The target is a GSKIP domain-containing protein from Mucorales, an order of fungi; the sequence used here may be only one domain of it. The binder is a 68-residue minibinder, with a long helix near its N-terminus followed by four strands joined by loops.

Target sequence: MKFSTLSAELDAITREFDYGIVPGSATVFVRDEVNHLGRLDLTLLEGVMVIVEVTDQGYKVTSCSPLSHVDSALSTAQTVQAHLETPFESMESLLMTISPLFRERFQQELYSKLQSVQQTSSPPSAQTSHSPVLQHPSTILYSQNPHPNDPNNFDDLNHWIN

Starting design: MKKEEMIKMVKEYVKEELKKRGIYDYKMWSYQFEDNILIAKAYNIDKDKIYIFKLEVKNGKVRLLLLN

The predicted pose of the binder on its target:
Amino acid sequence: MKFSTLSAELDAITREFDYGIVPGSATVFVRDEVNHLGRLDLTLLEGVMVIVEVTDQGYKVTSCSPLSHVDSALSTAQTVQAHLETPFESMESLLMTISPLFRERFQQELYSKLQSVQQTSSPPSAQTSHSPVLQHPSTILYSQNPHPNDPNNFDDLNHWIN
Amino acid sequence: MKKEEMIKMVKEYVKEELKKRGIYDYKMWSYQFEDNILIAKAYNIDKDKIYIFKLEVKNGKVRLLLLN
């Protein structure tokens, strides 16, 4: 039996963007194949929960709920409010537009995939058990500053280690 | 407190709060936002409405910080 294209797309969204949102926060709660309507919620790294509606018209945010009153959450909530009900052609473009931290994580994910392609195309070496730390390009715009809060110790539920 | 114990306390809290509102049929899920803060969500299919609870779990008690 074939699954519907909508249901499969919704499941893929919950997995594909986990690197750039609060991990494990994306949840599909409406799968209406008859009306070609999907709804999912997710939490942006800035601490803003959004509901995304997936239809034939694209991807749009229908609800914005800041989960704190810190400046980054309020600023991002304002950006989301400005784009409510605006359809985007992809989840990538939607998230790139509303979440500065998603943009940062997307850039990191892209670099990681490019390095993986380069390693796959290289001849294998028997002694590549670890790599030395490489210098990053000096042209990275965000200047390697971590989150102003505590990004290395964010206590993410999906990456919790004792 | 273990993560599983926090989740169980939160599920019970949300169940009782929704019961007060006459809501018995819903899907529920949660995730840990910070050390002692959980976000719990409940979707009432009949009303097409989602309830969002920001809950603090501390000293064996659940405290409501935000309900949308």

All structures and outcomes on this page are computed, not measured, and whether any of these designs really binds is unknown.

The starting design has no dependable placement on the target. The model folds the binder but can't settle where it docks, so no contact can be assigned to any of its residues. Each variant below is built on the parent, meaning the best design so far, and is compared with it. Substitutions that rank better are carried forward; the others are dropped. Every variant combines at least two substitutions, so credit and blame are usually shared.

## D35N and I52E

Here's the takeaway for D35N with I52E: predicted binding deteriorates, and the parent stays as it is. Asp35 sits in the loop after the binder's first strand, and D35N removes its negative charge while keeping a similar size. Ile52 is in the third strand, where I52E swaps a greasy side chain for a charged one. Neither parent nor variant docks reliably, so no contacts explain the result. A plausible reason is that a charge at position 52 is costly wherever that strand needs a nonpolar surface.

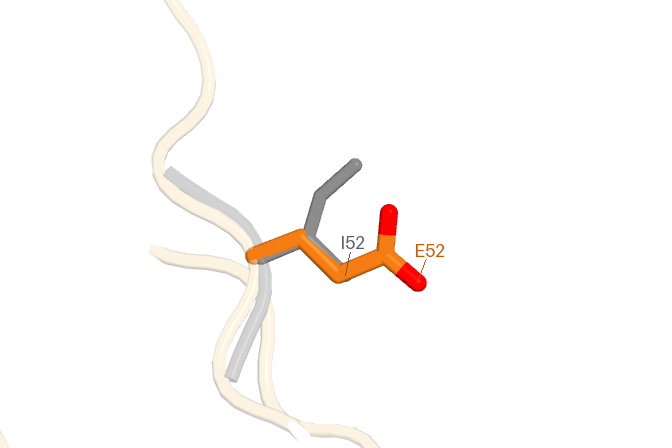
Close-up of I52E, with the old side chain in gray and the new one in orange; target residues would be blue, but none is close enough to be drawn. Here and below, any dashes link polar atoms that lie close in one sampled model; only those that persist from model to model count as bonds in the text.

## Y31F, D35G and I52L

Y31F, D35G and I52L together leave the binder's predicted hold on the target looser than the parent's, and none is kept. Y31F, in the first strand, removes a hydroxyl but keeps the aromatic ring. D35G strips the loop residue of its side chain, and I52L exchanges one nonpolar side chain for another of the same size but different shape. Docking is still unsettled before and after, so the loss can't be traced to a contact. Because these are mostly mild changes, the result suggests only that gentle edits can cost something too.

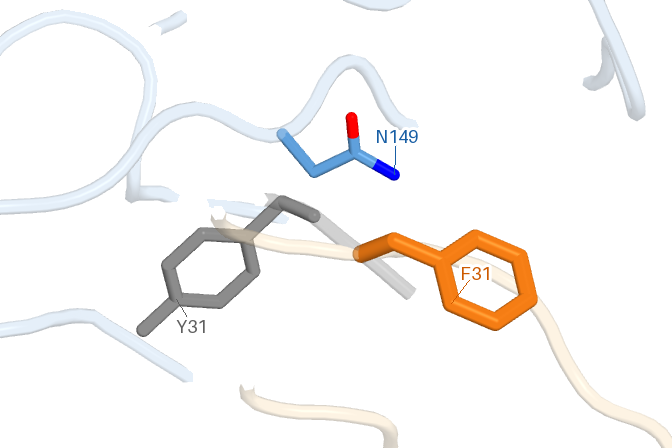
Close-up of Y31F, with the target's Asn149 drawn.

## Y31Q, Y43I and K54I

For predicted binding to the target, the combination of Y31Q, Y43I and K54I is detrimental, and the parent is unchanged. Y31Q and Y43I each remove an aromatic ring, from the first and second strands. K54I replaces a positive charge in the third strand with a nonpolar side chain. With no trustworthy placement for the parent or the variant, there are no contacts to compare. One reasonable inference is that two lost rings leave less broad, flat surface to bury against a partner.

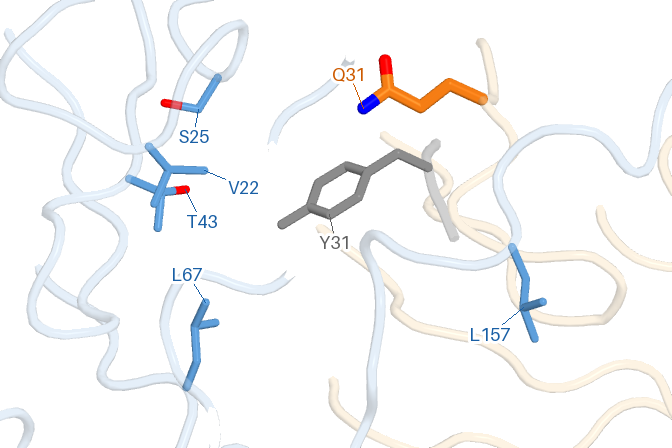
Close-up of Y31Q, with the target's Val22, Ser25, Thr43, Leu67 and Leu157 drawn.

## K2S, K8E and W29S

Quick pass on K2S, K8E and W29S: the set is predicted to hurt binding, so the parent remains. K2S trims a lysine at the N-terminal end to a small, neutral serine. K8E reverses a charge on the helix. W29S is the most drastic change in size, replacing the largest side chain in the first strand with one of the smallest. No contacts are assigned on either side of the comparison. The loss of tryptophan's large aromatic surface is a possible cause, but the three effects can't be separated.

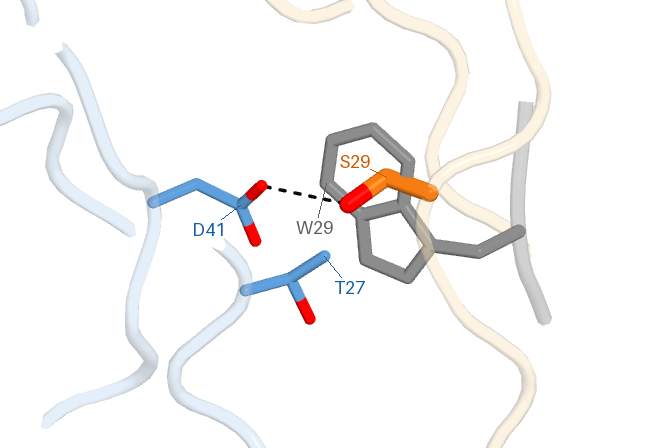
Close-up of W29S, with the target's Thr27 and Asp41 drawn.

## K27E and W29D

Relative to the parent, K27E plus W29D weakens the predicted association with the target, and neither is carried forward. Both residues lie in the first strand. K27E turns a positive charge negative, and W29D puts a small charged group where a large aromatic one was. The strand therefore becomes much more acidic and loses surface it could bury. That may be why the variant ranks lower, though neither model docks reliably enough to show it.

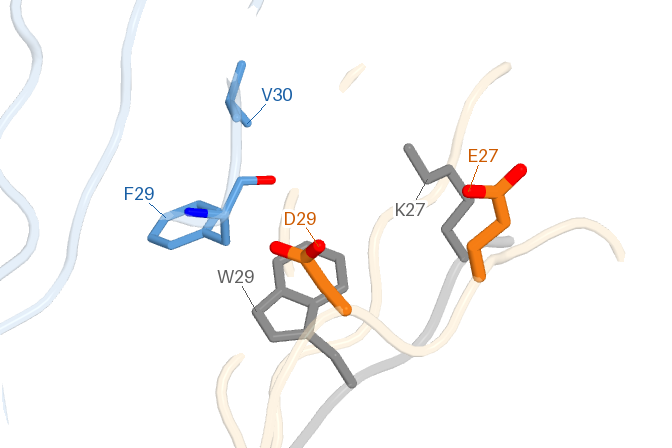
Close-up of W29D and K27E, with the target's Phe29 and Val30 drawn.

## W29Y, Y31F and I50F

Here's the takeaway for W29Y, Y31F and I50F: predicted binding deteriorates, and the parent stands. All three keep a nonpolar or aromatic character. W29Y shrinks the aromatic group, Y31F drops a hydroxyl, and I50F puts a bulkier ring in the third strand. With docking unresolved in both designs, the contacts offer no explanation. The result hints that being aromatic isn't enough and that size and polar detail also matter, but which position is responsible stays open.

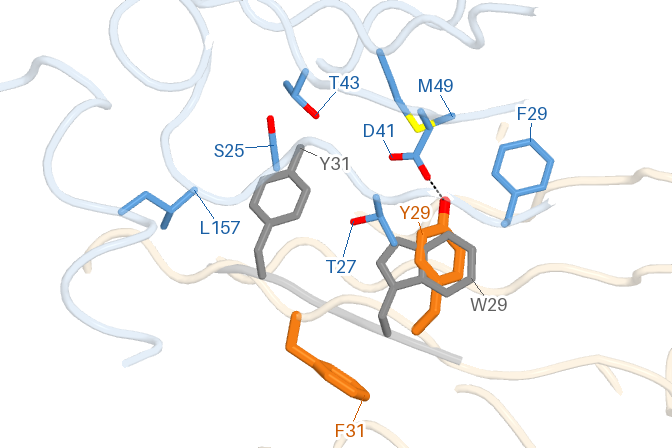
Close-up of W29Y and Y31F, with the target's Ser25, Thr27, Phe29, Asp41, Thr43, Met49 and Leu157 drawn.

## F33K and K41Q

F33K with K41Q leaves the predicted grip on the target looser than the parent's, so both are dropped. F33K replaces a ring at the end of the first strand with a flexible, positively charged chain. K41Q, in the second strand, keeps a polar side chain but loses the positive charge. Neither design has a placement that can be read for contacts. Losing a nonpolar ring at 33 is a likely cost, and losing the charge at 41 may be another.

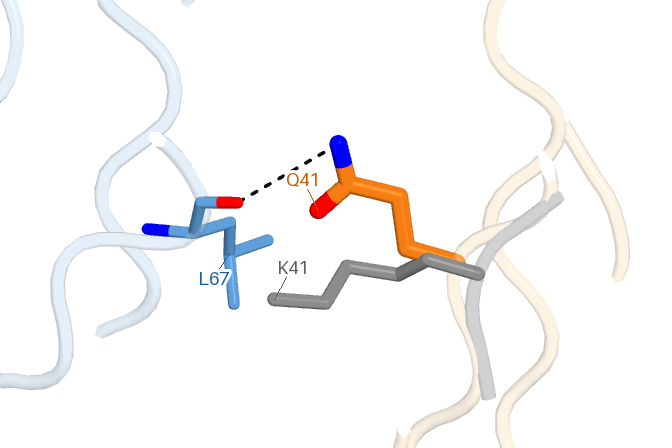
Close-up of K41Q, with the target's Leu67 drawn.

## K2S, I50L and Y51H

For predicted binding to the target, K2S, I50L and Y51H together are strongly beneficial, and all three join the parent. The binder now docks with confidence. Leu50, in the third strand, lies against the target's Phe29, Asp41 and Ile51, a mostly nonpolar patch that suits a leucine. Ser2 and His51 have no lasting contact with the target. Leu50 is therefore the one new side chain with a visible role, but the gain belongs to the set, since no variant tests I50L alone.

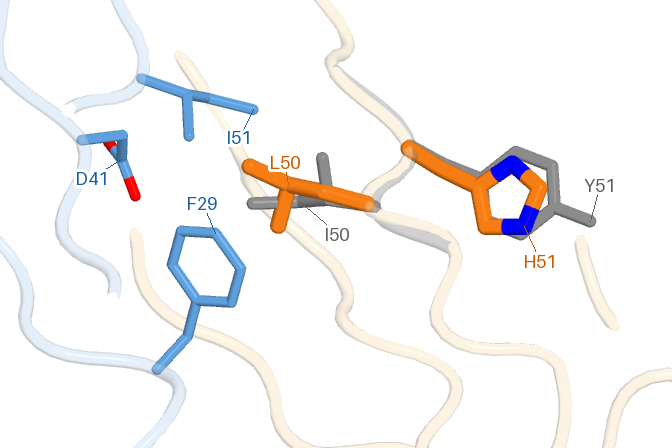
Close-up of I50L and Y51H, with the target's Phe29, Asp41 and Ile51 drawn.

## W29S and L66Q

Quick pass on W29S and L66Q: the pair is predicted to hurt binding badly, and the parent is kept. In the parent, the binder's Trp29 rests on the target's Thr27 and Phe29, while Leu66, in the fourth strand, touches the target's Leu67. With both replaced by polar side chains, the dependable docking disappears. Serine is too small to cover the surface that tryptophan buries, which probably accounts for some of the loss. The share due to L66Q is unknown.

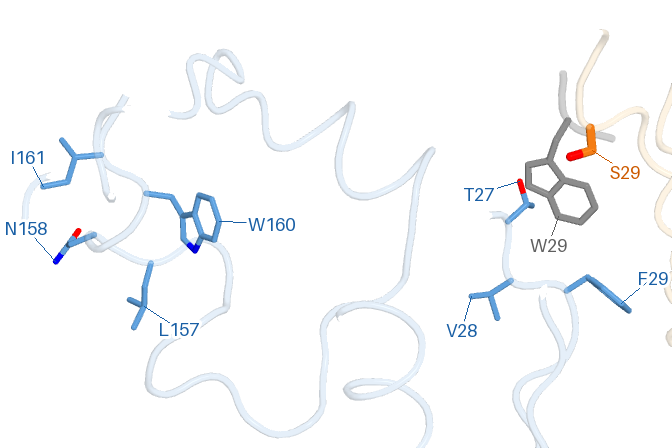
Close-up of W29S, with the target's Thr27, Val28, Phe29, Leu157, Asn158, Trp160 and Ile161 drawn.

## N44D and L66Q

Relative to the parent, N44D combined with L66Q weakens the predicted association with the target, and neither is adopted. Position 44, at the end of the second strand, has no lasting target contact as asparagine or as aspartate. At position 66, the leucine's nonpolar contact with the target's Leu67 gives way to a hydrogen bond from the glutamine side chain to the backbone of the target's Pro66. So one kind of contact replaces another, and the contacts don't settle why the variant ranks lower.

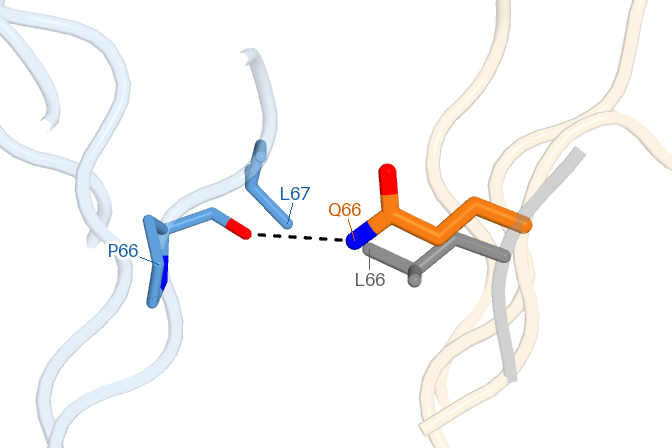
Close-up of L66Q, with the target's Pro66 and Leu67 drawn.

## S30V, I39V and L66Q

Here's the takeaway for S30V, I39V and L66Q: predicted binding improves, and all three enter the parent. Gln66 makes the same hydrogen bond to the backbone of the target's Pro66 as in the previous variant, so that bond alone doesn't decide the outcome. I39V, in the second strand, shortens a side chain that lay against the target's Leu67, leaving only a light touch. Val30 has no lasting target contact, and neither did Ser30. The listed contacts don't explain the gain. Valine does favor strands, so a steadier binder is one possibility.

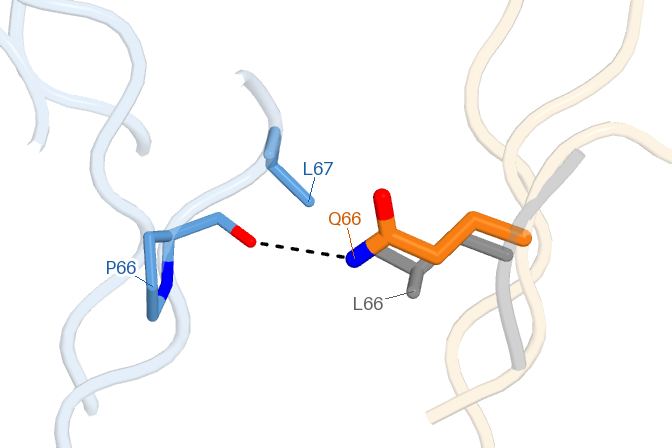
Close-up of L66Q, with the target's Pro66 and Leu67 drawn.

## I52V and L67S

I52V and L67S leave the predicted hold on the target tighter than the parent's, and both are carried forward. Val52 keeps the contact that Ile52 made with the target's Met49, using a slightly smaller nonpolar side chain. Position 67, in the fourth strand, has no lasting target contact before or after. The binder also shifts on the target, and in doing so gives up Leu50's contact with the target's Ile51 and Gln66's hydrogen bond to the backbone of Pro66. The gain comes despite those losses, so the contacts don't account for it.

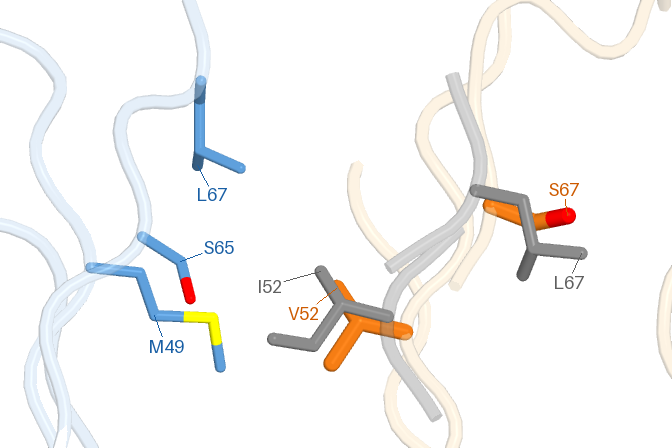
Close-up of I52V and L67S, with the target's Met49, Ser65 and Leu67 drawn.

## D48A and V52I

For predicted binding to the target, D48A with V52I is detrimental, and the parent keeps Asp48 and Val52. In the parent, Asp48, in the third strand, forms a salt bridge with the target's Arg39. Alanine has no charge and makes no lasting contact there. Ile52 still rests on the target's Met49, just as valine does. The lost charge pair is the clearest visible difference and a likely contributor, though the return to isoleucine can't be excluded.

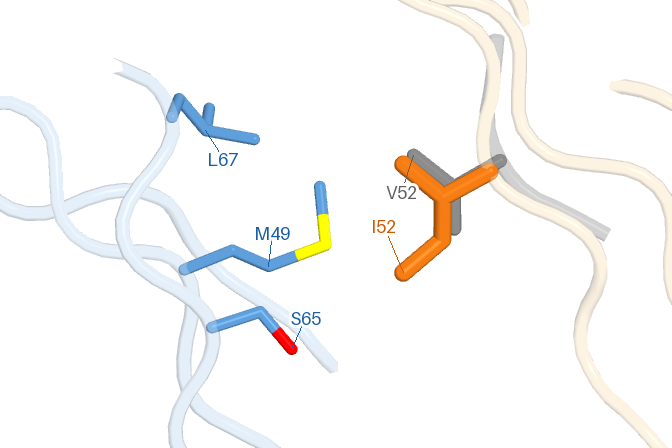
Close-up of V52I, with the target's Met49, Ser65 and Leu67 drawn.

## Y31K, K41Q and D48E

Quick pass on Y31K, K41Q and D48E: together they are predicted to hurt binding severely, and the parent stays. The parent's Tyr31 lies against the target's Val22, Gly24, Ser25 and Thr43 and hydrogen-bonds to Thr43. Its Lys41 pairs with the target's Asp41, touches Met49, and hydrogen-bonds to Thr27 and to the backbone of Ser25. Its Asp48 pairs with the target's Arg39. In the variant, reliable docking is gone. Y31K gives up the ring and K41Q gives up the charge facing Asp41, so both are plausible causes. D48E keeps its charge on a longer side chain, and its effect is unclear.

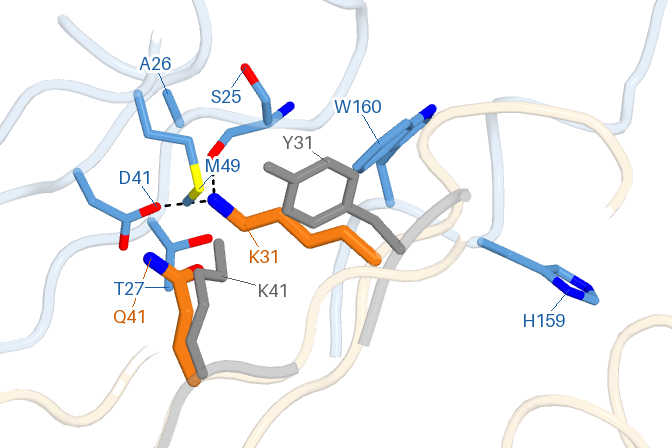
Close-up of Y31K and K41Q, with the target's Ser25, Ala26, Thr27, Asp41, Met49, His159 and Trp160 drawn.

## Q32D, F33Y and V39I

Relative to the parent, Q32D, F33Y and V39I together greatly weaken the predicted association with the target, and none is kept. Phe33 sits against the target's Val22, Thr43, Gly47 and Leu67; Tyr33 keeps only Val22 and Leu67. The binder's Tyr31 also loses its packing against Thr43. Ile39 makes fuller contact with Leu67 than valine does, which doesn't rescue the design. Residue 32 only grazes Val22 and Pro23 in either form. The added hydroxyl at 33 may fit poorly in a largely nonpolar spot.

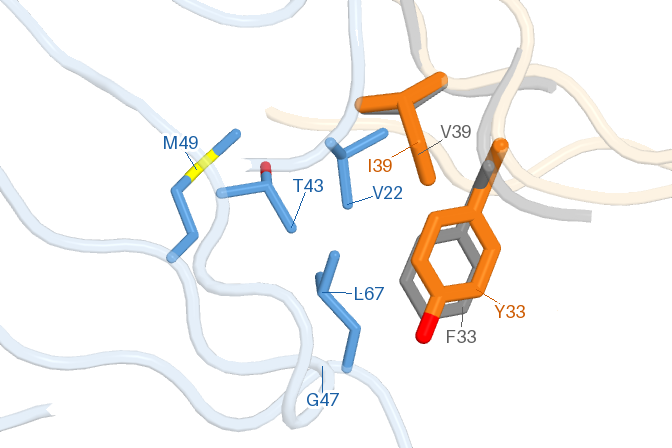
Close-up of F33Y and V39I, with the target's Val22, Thr43, Gly47, Met49 and Leu67 drawn.

## Y31A, F33Y and D48E

Here's the takeaway for Y31A, F33Y and D48E: predicted binding deteriorates sharply, and the parent is unchanged. Y31A removes the whole ring that covers the target's Val22, Gly24, Ser25 and Thr43, along with the hydrogen bond to Thr43. F33Y adds a hydroxyl to the neighboring aromatic contact, and D48E lengthens the acid that pairs with the target's Arg39. No dependable docking survives. Alanine's small size leaves much of that surface uncovered, which is a likely part of the loss, but not provably all of it.

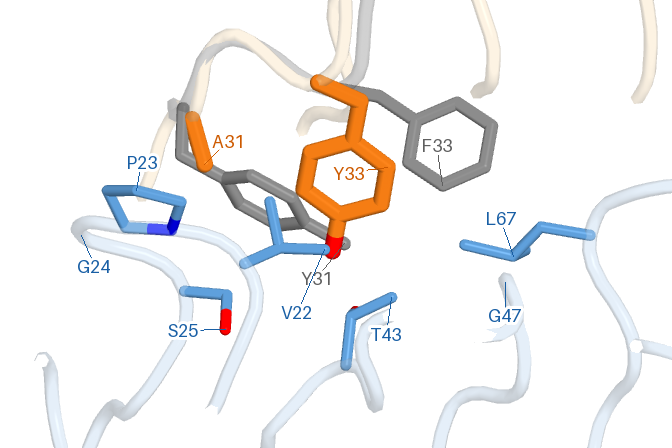
Close-up of F33Y and Y31A, with the target's Val22, Pro23, Gly24, Ser25, Thr43, Gly47 and Leu67 drawn.

## Y31F, K41D and D48P

Y31F, K41D and D48P leave the predicted hold on the target far looser than the parent's, so all three are dropped. Phe31 keeps the packing of tyrosine and adds Met49, but loses the hydrogen bond to the target's Thr43. Asp41 of the binder now faces Asp41 of the target, so a salt bridge becomes a meeting of like charges. Pro48 can't pair with the target's Arg39. A new hydrogen bond from the binder's Asn68 to the backbone of the target's Asp156 doesn't compensate. The charge reversal at 41 is probably a major cost, alongside the loss at 48.

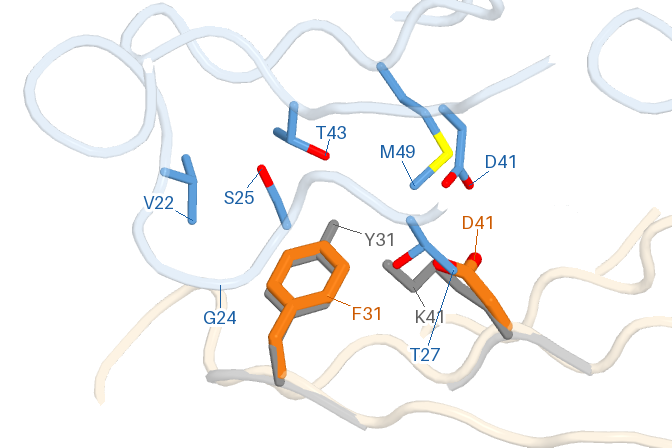
Close-up of Y31F and K41D, with the target's Val22, Gly24, Ser25, Thr27, Asp41, Thr43 and Met49 drawn.

## I45P and N59G

For predicted binding to the target, I45P with N59G is beneficial, and both are carried forward. The two residues sit in loops, one between the second and third strands and one between the third and fourth. Neither has a lasting target contact before or after, so the interface doesn't explain the gain. Proline stiffens a backbone and glycine loosens it, so the loops may suit the binder's own fold better, but that is only an inference.

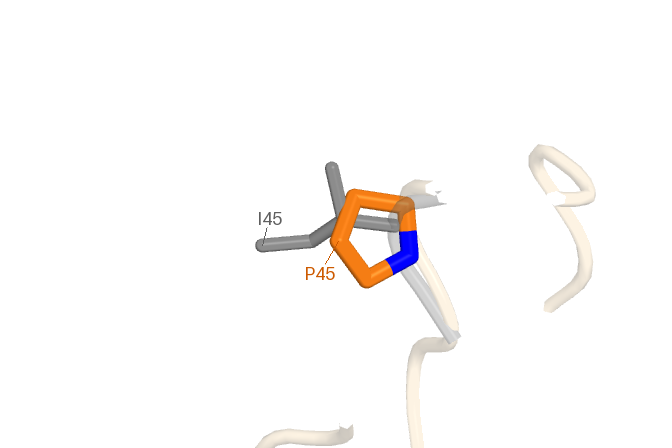
Close-up of I45P; no target residue is close enough to be drawn.

## The best design

The last parent, including I45P and N59G, is the best design overall. It ranks far better than the start and has a confident predicted interface.

Final design: MSKEEMIKMVKEYVKEELKKRGIYDYKMWVYQFEDNILVAKAYNPDKDKLHVFKLEVKGGKVRLLQSN

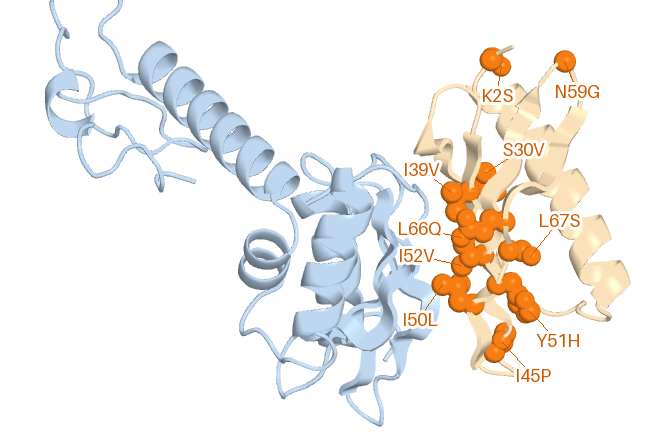
The whole final complex, with the target in pale blue, the binder in pale orange, and the side chains that differ from the start as orange spheres.

## What this target wants from a binder

The predictions favor a strand-rich face that lies over the target's strands and the loop from Val22 to Ala26. In the first strand, they favor large aromatic side chains. Trp29 covers Thr27 and Phe29, and serine, aspartate and tyrosine there all appear in weaker variants. Tyr31 combines a ring with a hydrogen bond to Thr43; phenylalanine, glutamine, lysine and alanine all come with losses. Phe33 suits its mostly nonpolar surroundings, and neither lysine nor tyrosine appears there in a better design. Tyr43, in the second strand, rests on Phe29 and Val30; its one replacement, isoleucine, is in a weaker set.

Charge needs to match. Position 41 favors a lysine facing the target's Asp41, and position 48 an aspartate facing the target's Arg39. Every variant that changes either one ranks lower, always alongside other edits. Lys54 hydrogen-bonds to the backbone of the target's Leu67, and its only replacement, again isoleucine, also falls in a weaker set.

The third strand favors modest nonpolar side chains: leucine at 50, against Phe29, Asp41 and Ile51, and valine at 52, against Met49. Glutamate at 52 looks like a poor choice. Position 66 is less clear, since glutamine appears in both better and worse variants.

What to avoid, as far as the predictions go, is shrinking the aromatic residues, placing an acid opposite the target's Asp41, or giving up the partner of Arg39. Some gains come from residues with no target contact, so the loops and the binder's own fold deserve attention too. Since no substitution is tested alone, these are leanings rather than rules.